The target is a sortase family protein from Clostridium perfringens: MNHKVHHHHHHIEGRHMINNKFAVSTISDYTEKINNVKDEEVDDLIKNINKYNYDLFNGTAENQLPDYLNIHEGDVLGYIEIPSINIKLPIYYGTSVDILKKGVGVLEGTSLPVGGENTHSVLSAHTGLANQKLFTDIDKLKDGDVFYLHILKKDLAYKVNQIKVVHPDEIDELKISDDKDYVTLLTCYPYGINTERLLVRGERTDLSPSNGAGFSLPST

The starting design is an 87-residue minibinder: MKLIKRLYVSDDEYAFLVYDDDSNTLDLYITPTPDPDASDFDDDDRDYVVFRMDLDDGTITGYFDGDDEDLQFLLFKVAFYVKLQRQ

Predicted structure:
């Protein structure tokens, strides 16, 4: 018997995407809420986010999110899926202790994760919480693995092209790169020691019907 | 001393990035006091400094070798912020 690729994986698409009950509930609540928002209102918010991300790239953004975004710490922006390690987690704005207990946070001062050239969003989560996997397994990702962001009715795919361990004061890899659309997954490293940071960077890629997991491209 | 940035840590803990012109440093304090204006800090609050950047040479020192993941992430976040401001 050669089921090495995914022995019993037929029964298991849902099992490989295991989430805790809190994350599942949070994503369900977010999905219901965003589906009830008019497309025009979502589009207007994305335009405002694009303005903010442009100001970050040009070095003219203020230290706090501007009031016109109406985005606050703890707001749910969407969710991330990483099929190869069975992750599906809510994405919040901010990285306070309370947020990182429950999901993935957008690091303050980085691009909001709606995609686009000249953006680099940093998504942070803990390792090793007893009741939540969070980013414990992102050290199993490799070049070419794909993760997905589902943000404000957009579906975005990112293909891993850099995996790096850095010291906490080494931030150059997190800066915005000209003409690039990057998302970096960040967690403390090594597990249980936490003296370094693991960075898994993805570059924007096309959504593909062969990605599996039943994704389909949204109408544009 | 001049307050540069406030950071929420948890329900019982707040972090304040402060410029100290005597030492020419950026210092991060952690305190249970949620709204420290100048009257809420006294000289003894300096015992809570967990991060320092020397503004003359850019060196950073702090409690980076501890195993508290929440503290370590806060220190990373502050290092990220202060290094971006120097660009």
């Amino acid at each position: 018997m050669n089921h090495k690729v995914h022995h019993h994986h037929h029964h298991i698409e849902g099992r490989h995407m295991i989430n805790n009950k809190f994350a599942v509930s949070t994503i369900s609540d977010y999905t219901e809420k965003i589906n009830n928002v008019k497309d025009e209102e979502v589009d207007d918010l994305i335009k405002n986010i694009n303005k903010y991300n442009y100001d970050l790239f040009n070095g003219t953004a203020e230290n706090q999110l501007p009031d016109y975004l109406n985005i606050h710490e703890g707001d749910v922006l969407g969710y991330i899926e990483i099929p190869s390690i069975n992750i599906k987690l809510p994405i919040y704005y901010g990285t306070s202790v309370d947020i990182l207990k429950k999901g993935v946070g957008v690091l303050e001062g980085t691009s909001l994760p709606v995609g686009g050239e000249n953006t680099h969003s940093v998504l942070s989560a803990h390792t090793g919480l007893a009741n939540q996997k969070l980013f414990t397994d992102i050290d199993k990702l490799k070049d070419g693995d794909v993760f997905y962001l589902h943000i404000l009715k957009k579906d975005l795919a990112y293909k891993v092209n850099q995996i790096k361990v850095v010291h906490p004061d080494e931030i150059d890899e997190l800066k915005i790169s000209d003409d690039k659309d990057y998302v970096t997954l960040l967690t403390c490293y090594p597990y249980g020691i936490n003296t370094e940071r693991l960075l898994v960077r993805g570059e924007r890629t096309d959504l593909s019907p062969s990605n599996g997991a039943g994704f389909s491209l949204p109408s544009t | 001393m001049k307050l540069i940035k406030r950071l929420y840590v948890s329900d019982d803990e707040y972090a304040f990035l402060v410029y100290d012109d005597d030492s020419n440093t950026l210092d991060l304090y952690i305190t249970p006091t949620p709204d420290p204006d100048a009257s809420d800090f006294d000289d003894d609050d300096r015992d809570y400094v967990v991060f320092r950047m020397d503004l003359d040479d850019g060196t950073i020192t702090g409690y980076f070798d501890g195993d508290d993941e929440d503290l370590q992430f806060l220190l990373f976040k502050v290092a990220f912020y202060v290094k971006l401001q120097r660009q």

The binder lays its second helix across a site built from target strands and their surrounding loops and helices. Binder F73, F76 and F80 rest on a largely hydrophobic surface that includes target L100, L107, I171, L174 and L186, while binder E69 and D70 hydrogen bond to target H126. To one side, the binder's first strand runs past target S96, V97 and D98.

Nothing here is measured in a lab: the structures are computed, and each effect is judged from the predicted interface. Every variant is made from, and compared with, the best design so far, which we call the baseline.

The first variant combines E to S at position 69, F to L at position 80 and K to Q at position 83. Its engagement with the target is predicted to fade. In the baseline, binder E69 hydrogen bonds to target H126 and the backbone of T127, binder F80 sits against target L107, T110, I171 and L174, and binder K83 bonds to the backbone of target D169. All three replacements are smaller and may fall short of those partners, but the variant has no reliable pose to check. The baseline stays.

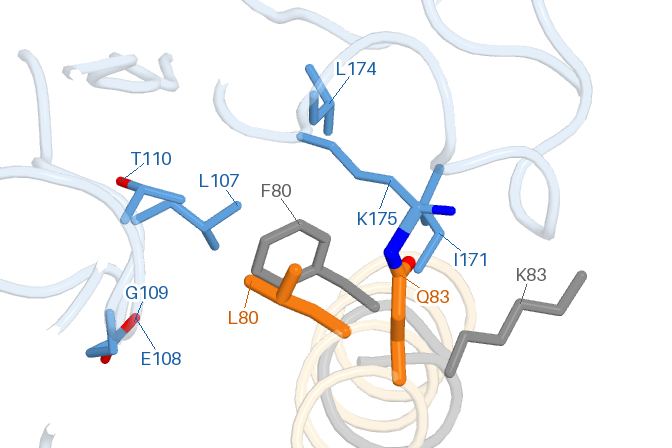
F to L at position 80 and K to Q at position 83 near target L107, T110, I171 and L174, with old side chains in gray, new ones in orange and target residues in blue. Dashes in these pictures mark polar contacts in a single prediction; the discussion ignores those that don't recur across predictions.

Next come D to E at position 65 and E to D at position 69. Computed against the baseline, the outcome is negative for binding, and both are dropped. Binder D65, in a loop, only grazes target T195, whereas E69 lies against target H126, C188 and N194. Both edits conserve charge, so reach may be the issue: aspartate is one carbon shorter than glutamate. With paired edits and an uncertain pose, position 69 is only the likelier suspect.

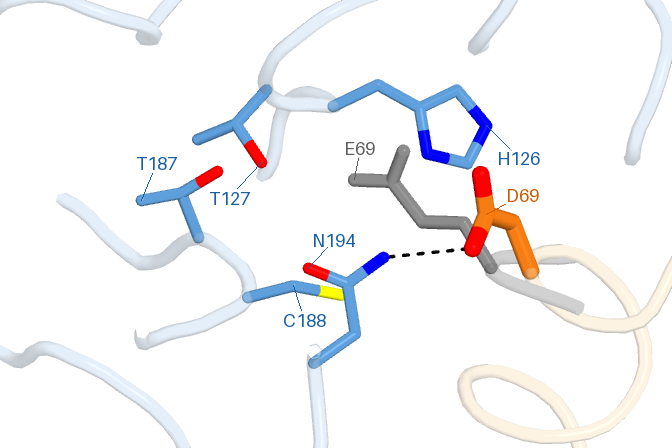
E to D at position 69, with target H126, T127, C188 and N194.

F to L at position 80 now appears alone. Modelled in complex with the target, this variant is seemingly a weaker binder. Its placement is uncertain, but the loss belongs to this one edit. Leucine is still hydrophobic, yet it probably cannot span target L107, T110, I171 and L174 as the broad aromatic ring does. The binder keeps F80.

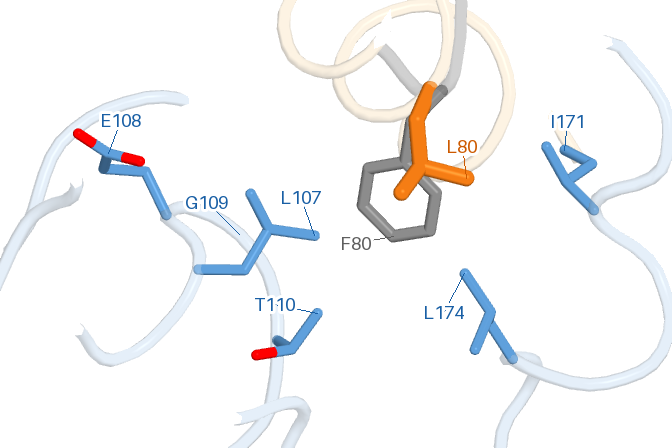
F to L at position 80, among target L107, T110, I171 and L174.

Should the binder carry G to E at position 66 and D to S at position 67, its affinity for the target is predicted to rise. Both sit in the loop leading into the second helix. Where G66 just brushes target I193, E66 has a side chain to lay against target T195. Binder S67 retains the hydrogen bond to target N194, which uses the binder's backbone and so need not depend on aspartate. The pose also shifts: binder Q72 gains a hydrogen bond to target R197 and binder L75 meets target P168, while binder K77 loses its bond to the backbone of target T95. Neither edit can claim the gain alone, and both enter the baseline.

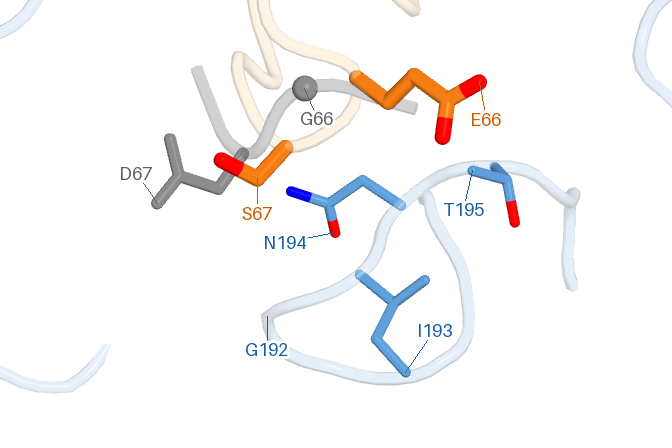
G to E at position 66 and D to S at position 67 beside target I193, N194 and T195, with the old binder laid onto the new pose.

The next variant pairs F to L at position 80 with Q to R at position 87, and predicted binding is greatly diminished. Binder Q87, at the chain's end, makes only glancing contact with target K175, and an arginine there could be repelled by that lysine. This might compound the cost already seen for removing the ring of binder F80, though no dependable pose is available to show it. Neither edit is kept.

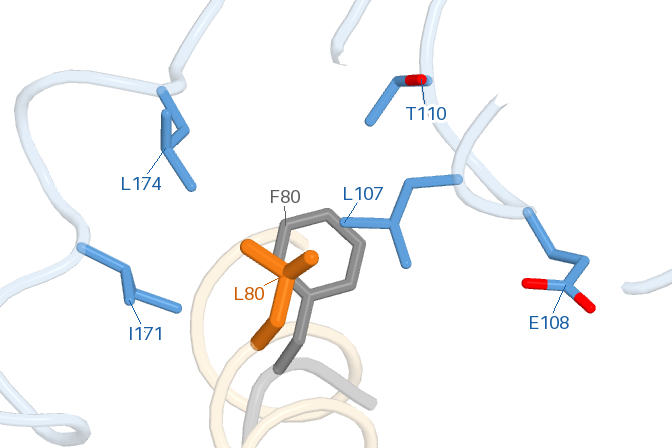
F to L at position 80, with target L107, E108, T110, I171 and L174.

With Y to K at position 8, modelled engagement with the target remains steady. On the first strand, binder Y8 leans on target S96 and hydrogen bonds to target D98. The lysine instead forms a salt bridge with target E73, and the backbone of binder D11 picks up a bond to target D98. It looks like an even trade, and the baseline is unchanged.

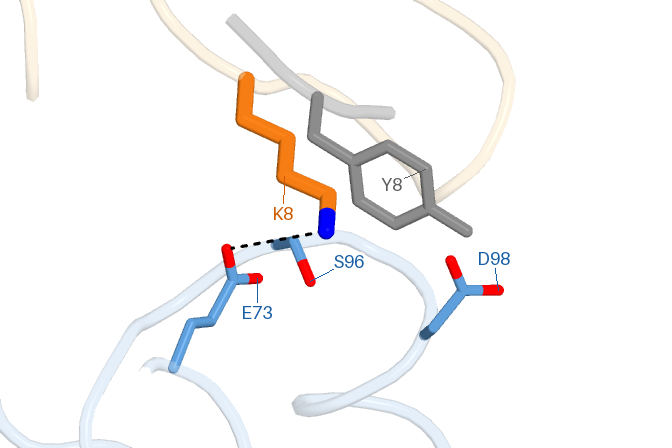
Y to K at position 8, with target E73, S96 and D98.

For G to D at position 62 with E to D at position 66, the computed outcome is negative for binding. Position 62, on a binder strand, has no lasting target contact before or after. At position 66, the shorter acid no longer holds target T195. The pose shifts too, gaining contacts along the first strand but losing the bonds from binder S67 and Q72 to target N194 and R197, and the contact of binder F73 with target L186. Lost reach is a plausible cause, but replacing a glycine could also strain the binder's fold. Both edits are discarded.

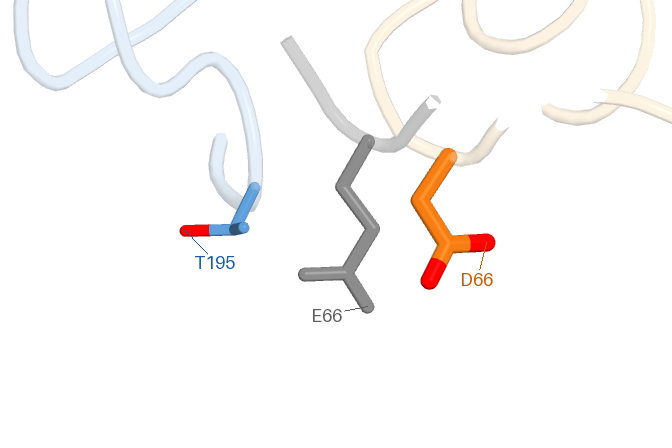
E to D at position 66, with target T195.

The variant with D to N at position 11 and E to P at position 69 is, as modelled, seemingly a weaker binder. Neutralizing binder D11, in a loop, removes a like-charge encounter with target D98, which ought to be welcome. But proline at position 69 cannot make glutamate's hydrogen bonds to target H126 and T127, and it only skims target H126, C188 and N194. That loss probably outweighs any relief at position 11, and the baseline stands.

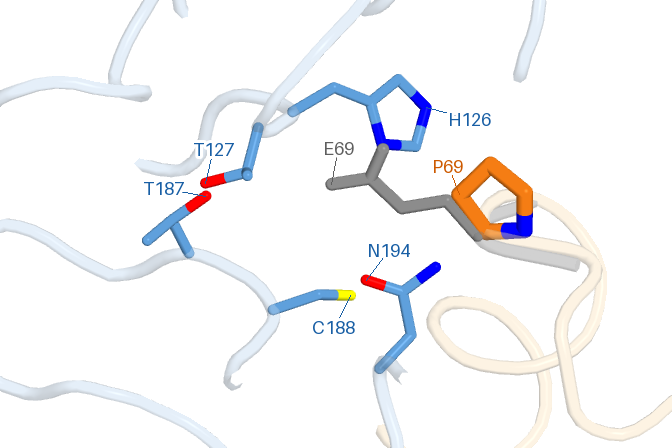
E to P at position 69, with target H126, T127, C188 and N194.

Should the binder carry V to Y at position 9, its affinity is expected to hold steady. In the baseline, this strand valine lies only loosely against target S96, V97 and D98. The tyrosine settles onto target V97, and their backbones hydrogen bond. As the pose shifts, however, binder E66 leaves target T195, and binder S67 and E69 lose bonds to target N194 and the T127 backbone. Gains on one side may cancel losses on the other, and the edit is not adopted.

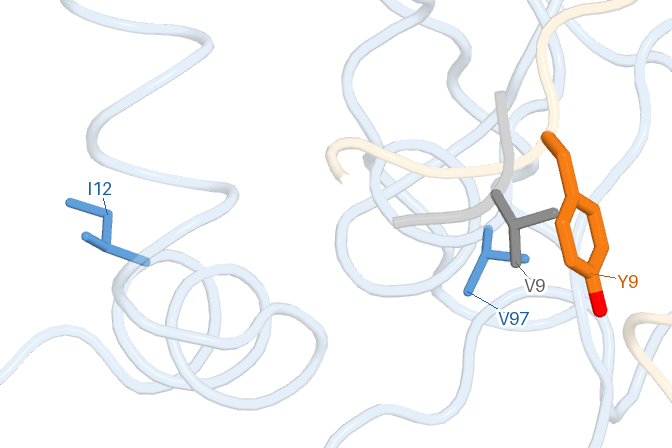
V to Y at position 9, with target I12 and V97.

Another variant brings E to D at position 13, L to F at position 75 and F to I at position 76. Predicted binding is preserved. Position 13, on the second strand, gives up only a faint contact with target H8, and either residue at 75 rests on target P168. Isoleucine at 76 keeps target L107, L186 and R197 but no longer reaches P168 or L174. New contacts from binder I60 and Q72 may compensate. With no clear gain, the baseline stays.

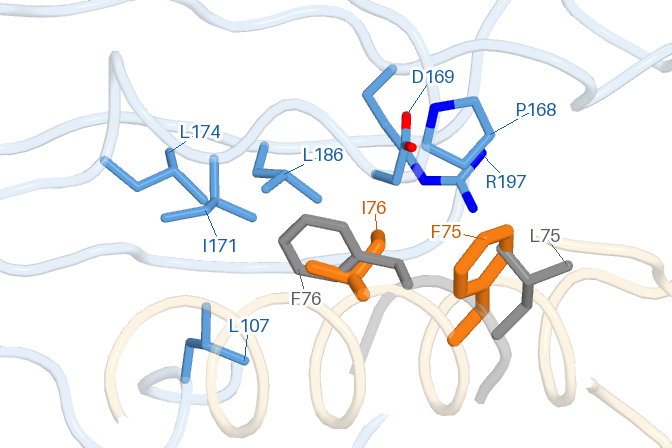
L to F at position 75 and F to I at position 76, with target L107, P168, L174, L186 and R197.

With D to E at position 47 and V to L at position 49, engagement is expected to stay level. These residues, in the binder's first helix and the loop after it, scarcely reach target V5, and their replacements make no persistent contact. The pose moves and binder K83 loses its bond to the backbone of target D169, at no evident cost. Conservative edits this peripheral seem to matter little, and they are left behind.

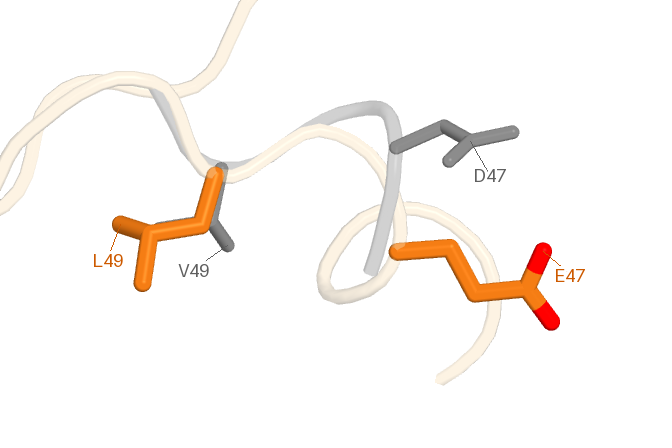
D to E at position 47 and V to L at position 49, with the old binder laid onto the new pose and no target residue near enough to draw.

Y to K at position 8 returns, joined by A to I at position 79. Against the baseline, the computed outcome is positive for binding. Binder K8 again turns from target S96 and D98 toward target E73, while binder D11 engages target D98. On the second helix, I79 touches target D169 as alanine does, but offers more nonpolar surface and may fit more snugly. Since the lysine alone is neutral on this same baseline, the isoleucine appears to make the difference, by itself or together with K8. Both edits are carried forward.

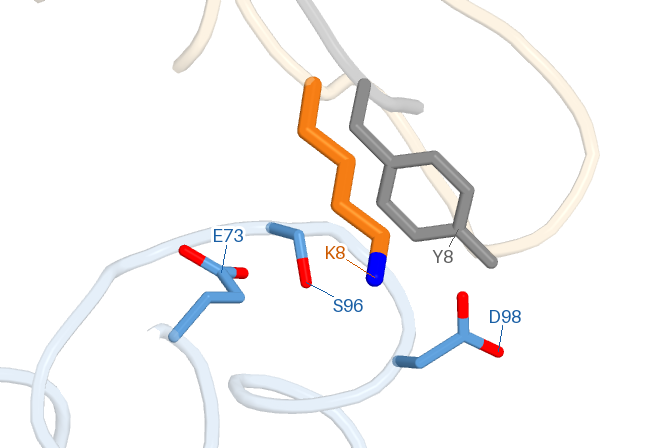
Y to K at position 8, near target E73, S96 and D98.

Modelled with F to L at position 73, the design is seemingly a stronger binder. The phenylalanine, on the second helix, contacts target L100, S124 and L186. Leucine keeps target L100 and trades the others for H126 and C188. Elsewhere, binder F76 now reaches target I171, although some contacts go, including a bond from binder E69 to target T127. Perhaps the smaller side chain lets the helix seat more comfortably. The same substitution is unfavorable at position 80, so the preferred size depends on the local surface. L73 joins the baseline.

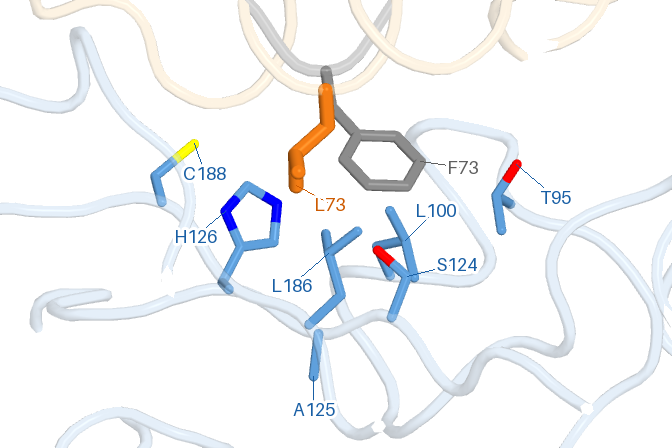
F to L at position 73, among target L100, S124, H126, L186 and C188.

Should the binder carry K to A at position 8 and L to K at position 75, its affinity is predicted to fall sharply. The local contacts do little to explain this: either residue at 8 only grazes target E73 and S96, and position 75 loses just a light touch on target R197. A lysine near that arginine may be repelled, or may unsettle the binder's own packing. Either could account for losses nearby, where binder E66, E69 and Q72 give up interactions with target T195, H126 and N194 respectively. The pair is rejected.

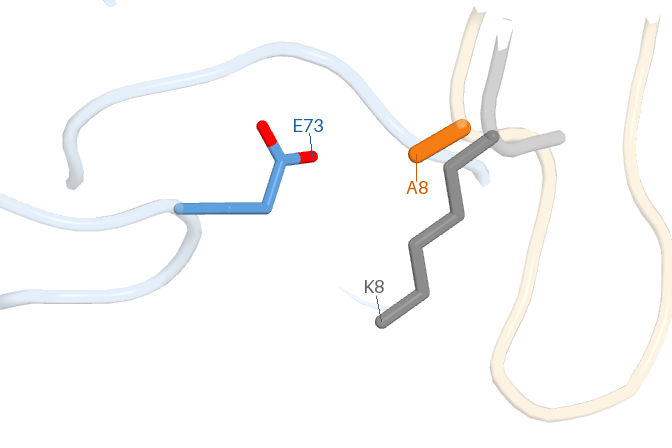
K to A at position 8, with target E73.

Now take V to Y at position 9, V to I at position 18 and Y to Q at position 48. Predicted binding is enhanced, and all three are kept. Binder Y9 retains valine's backbone hydrogen bond with target V97 and adds packing against it, while binder K8 and D11 regain contact with target E73 and D98. Positions 18 and 48, on the second strand and first helix, have no stable target contact in either form. The tyrosine is the visible change, but it is neutral alone on an earlier baseline, so the other edits or the changed background may matter.

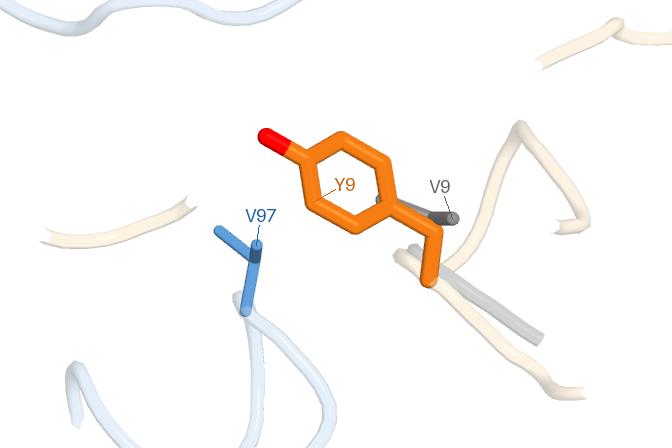
V to Y at position 9, with target V97.

That variant is the best overall, and it is predicted to bind far better than the start, with a confidently modelled interface: MKLIKRLKYSDDEYAFLIYDDDSNTLDLYITPTPDPDASDFDDDDRDQVVFRMDLDDGTITGYFDESDEDLQLLLFKVIFYVKLQRQ

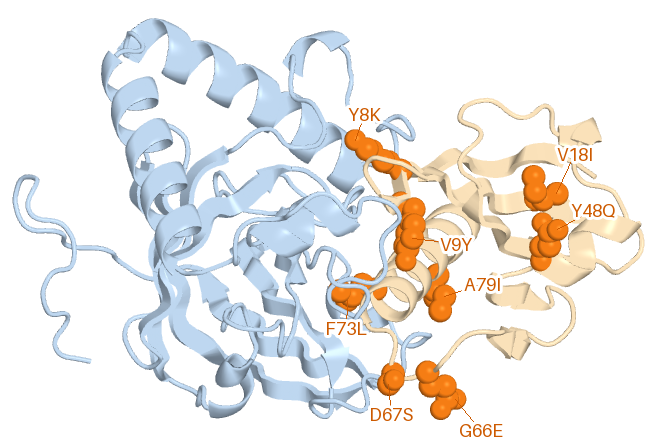
The whole final complex, with the target in pale blue, the binder in pale orange and side chains that differ from the start as orange spheres.

For this target, the predictions favor a helix with a carefully sized hydrophobic face: leucine at binder position 73 near target C188, phenylalanine at 80 across target L107, T110, I171 and L174, and probably isoleucine at 79 beside target P168 and D169. Position 76 carries phenylalanine against target L186 and R197, though isoleucine is tolerated alongside other edits.

Polar contacts frame that face. The favored design keeps glutamate at 69 for target H126 and T127, and pairs E66 with S67 along target T195 and N194. Binder D70, Q72, K77 and K83 add bonds to target H126, R197, E108 and D169 respectively, though none is tested alone. On the first strand, backbone pairing with target V97 is retained, and lysine at 8 and tyrosine at 9 feature in gains only in combination. The clearest thing to avoid is leucine at 80. On the evidence of combined edits, the predictions also disfavor shorter side chains at 69, aspartate at both 62 and 66, and especially lysine at 75 together with alanine at 8.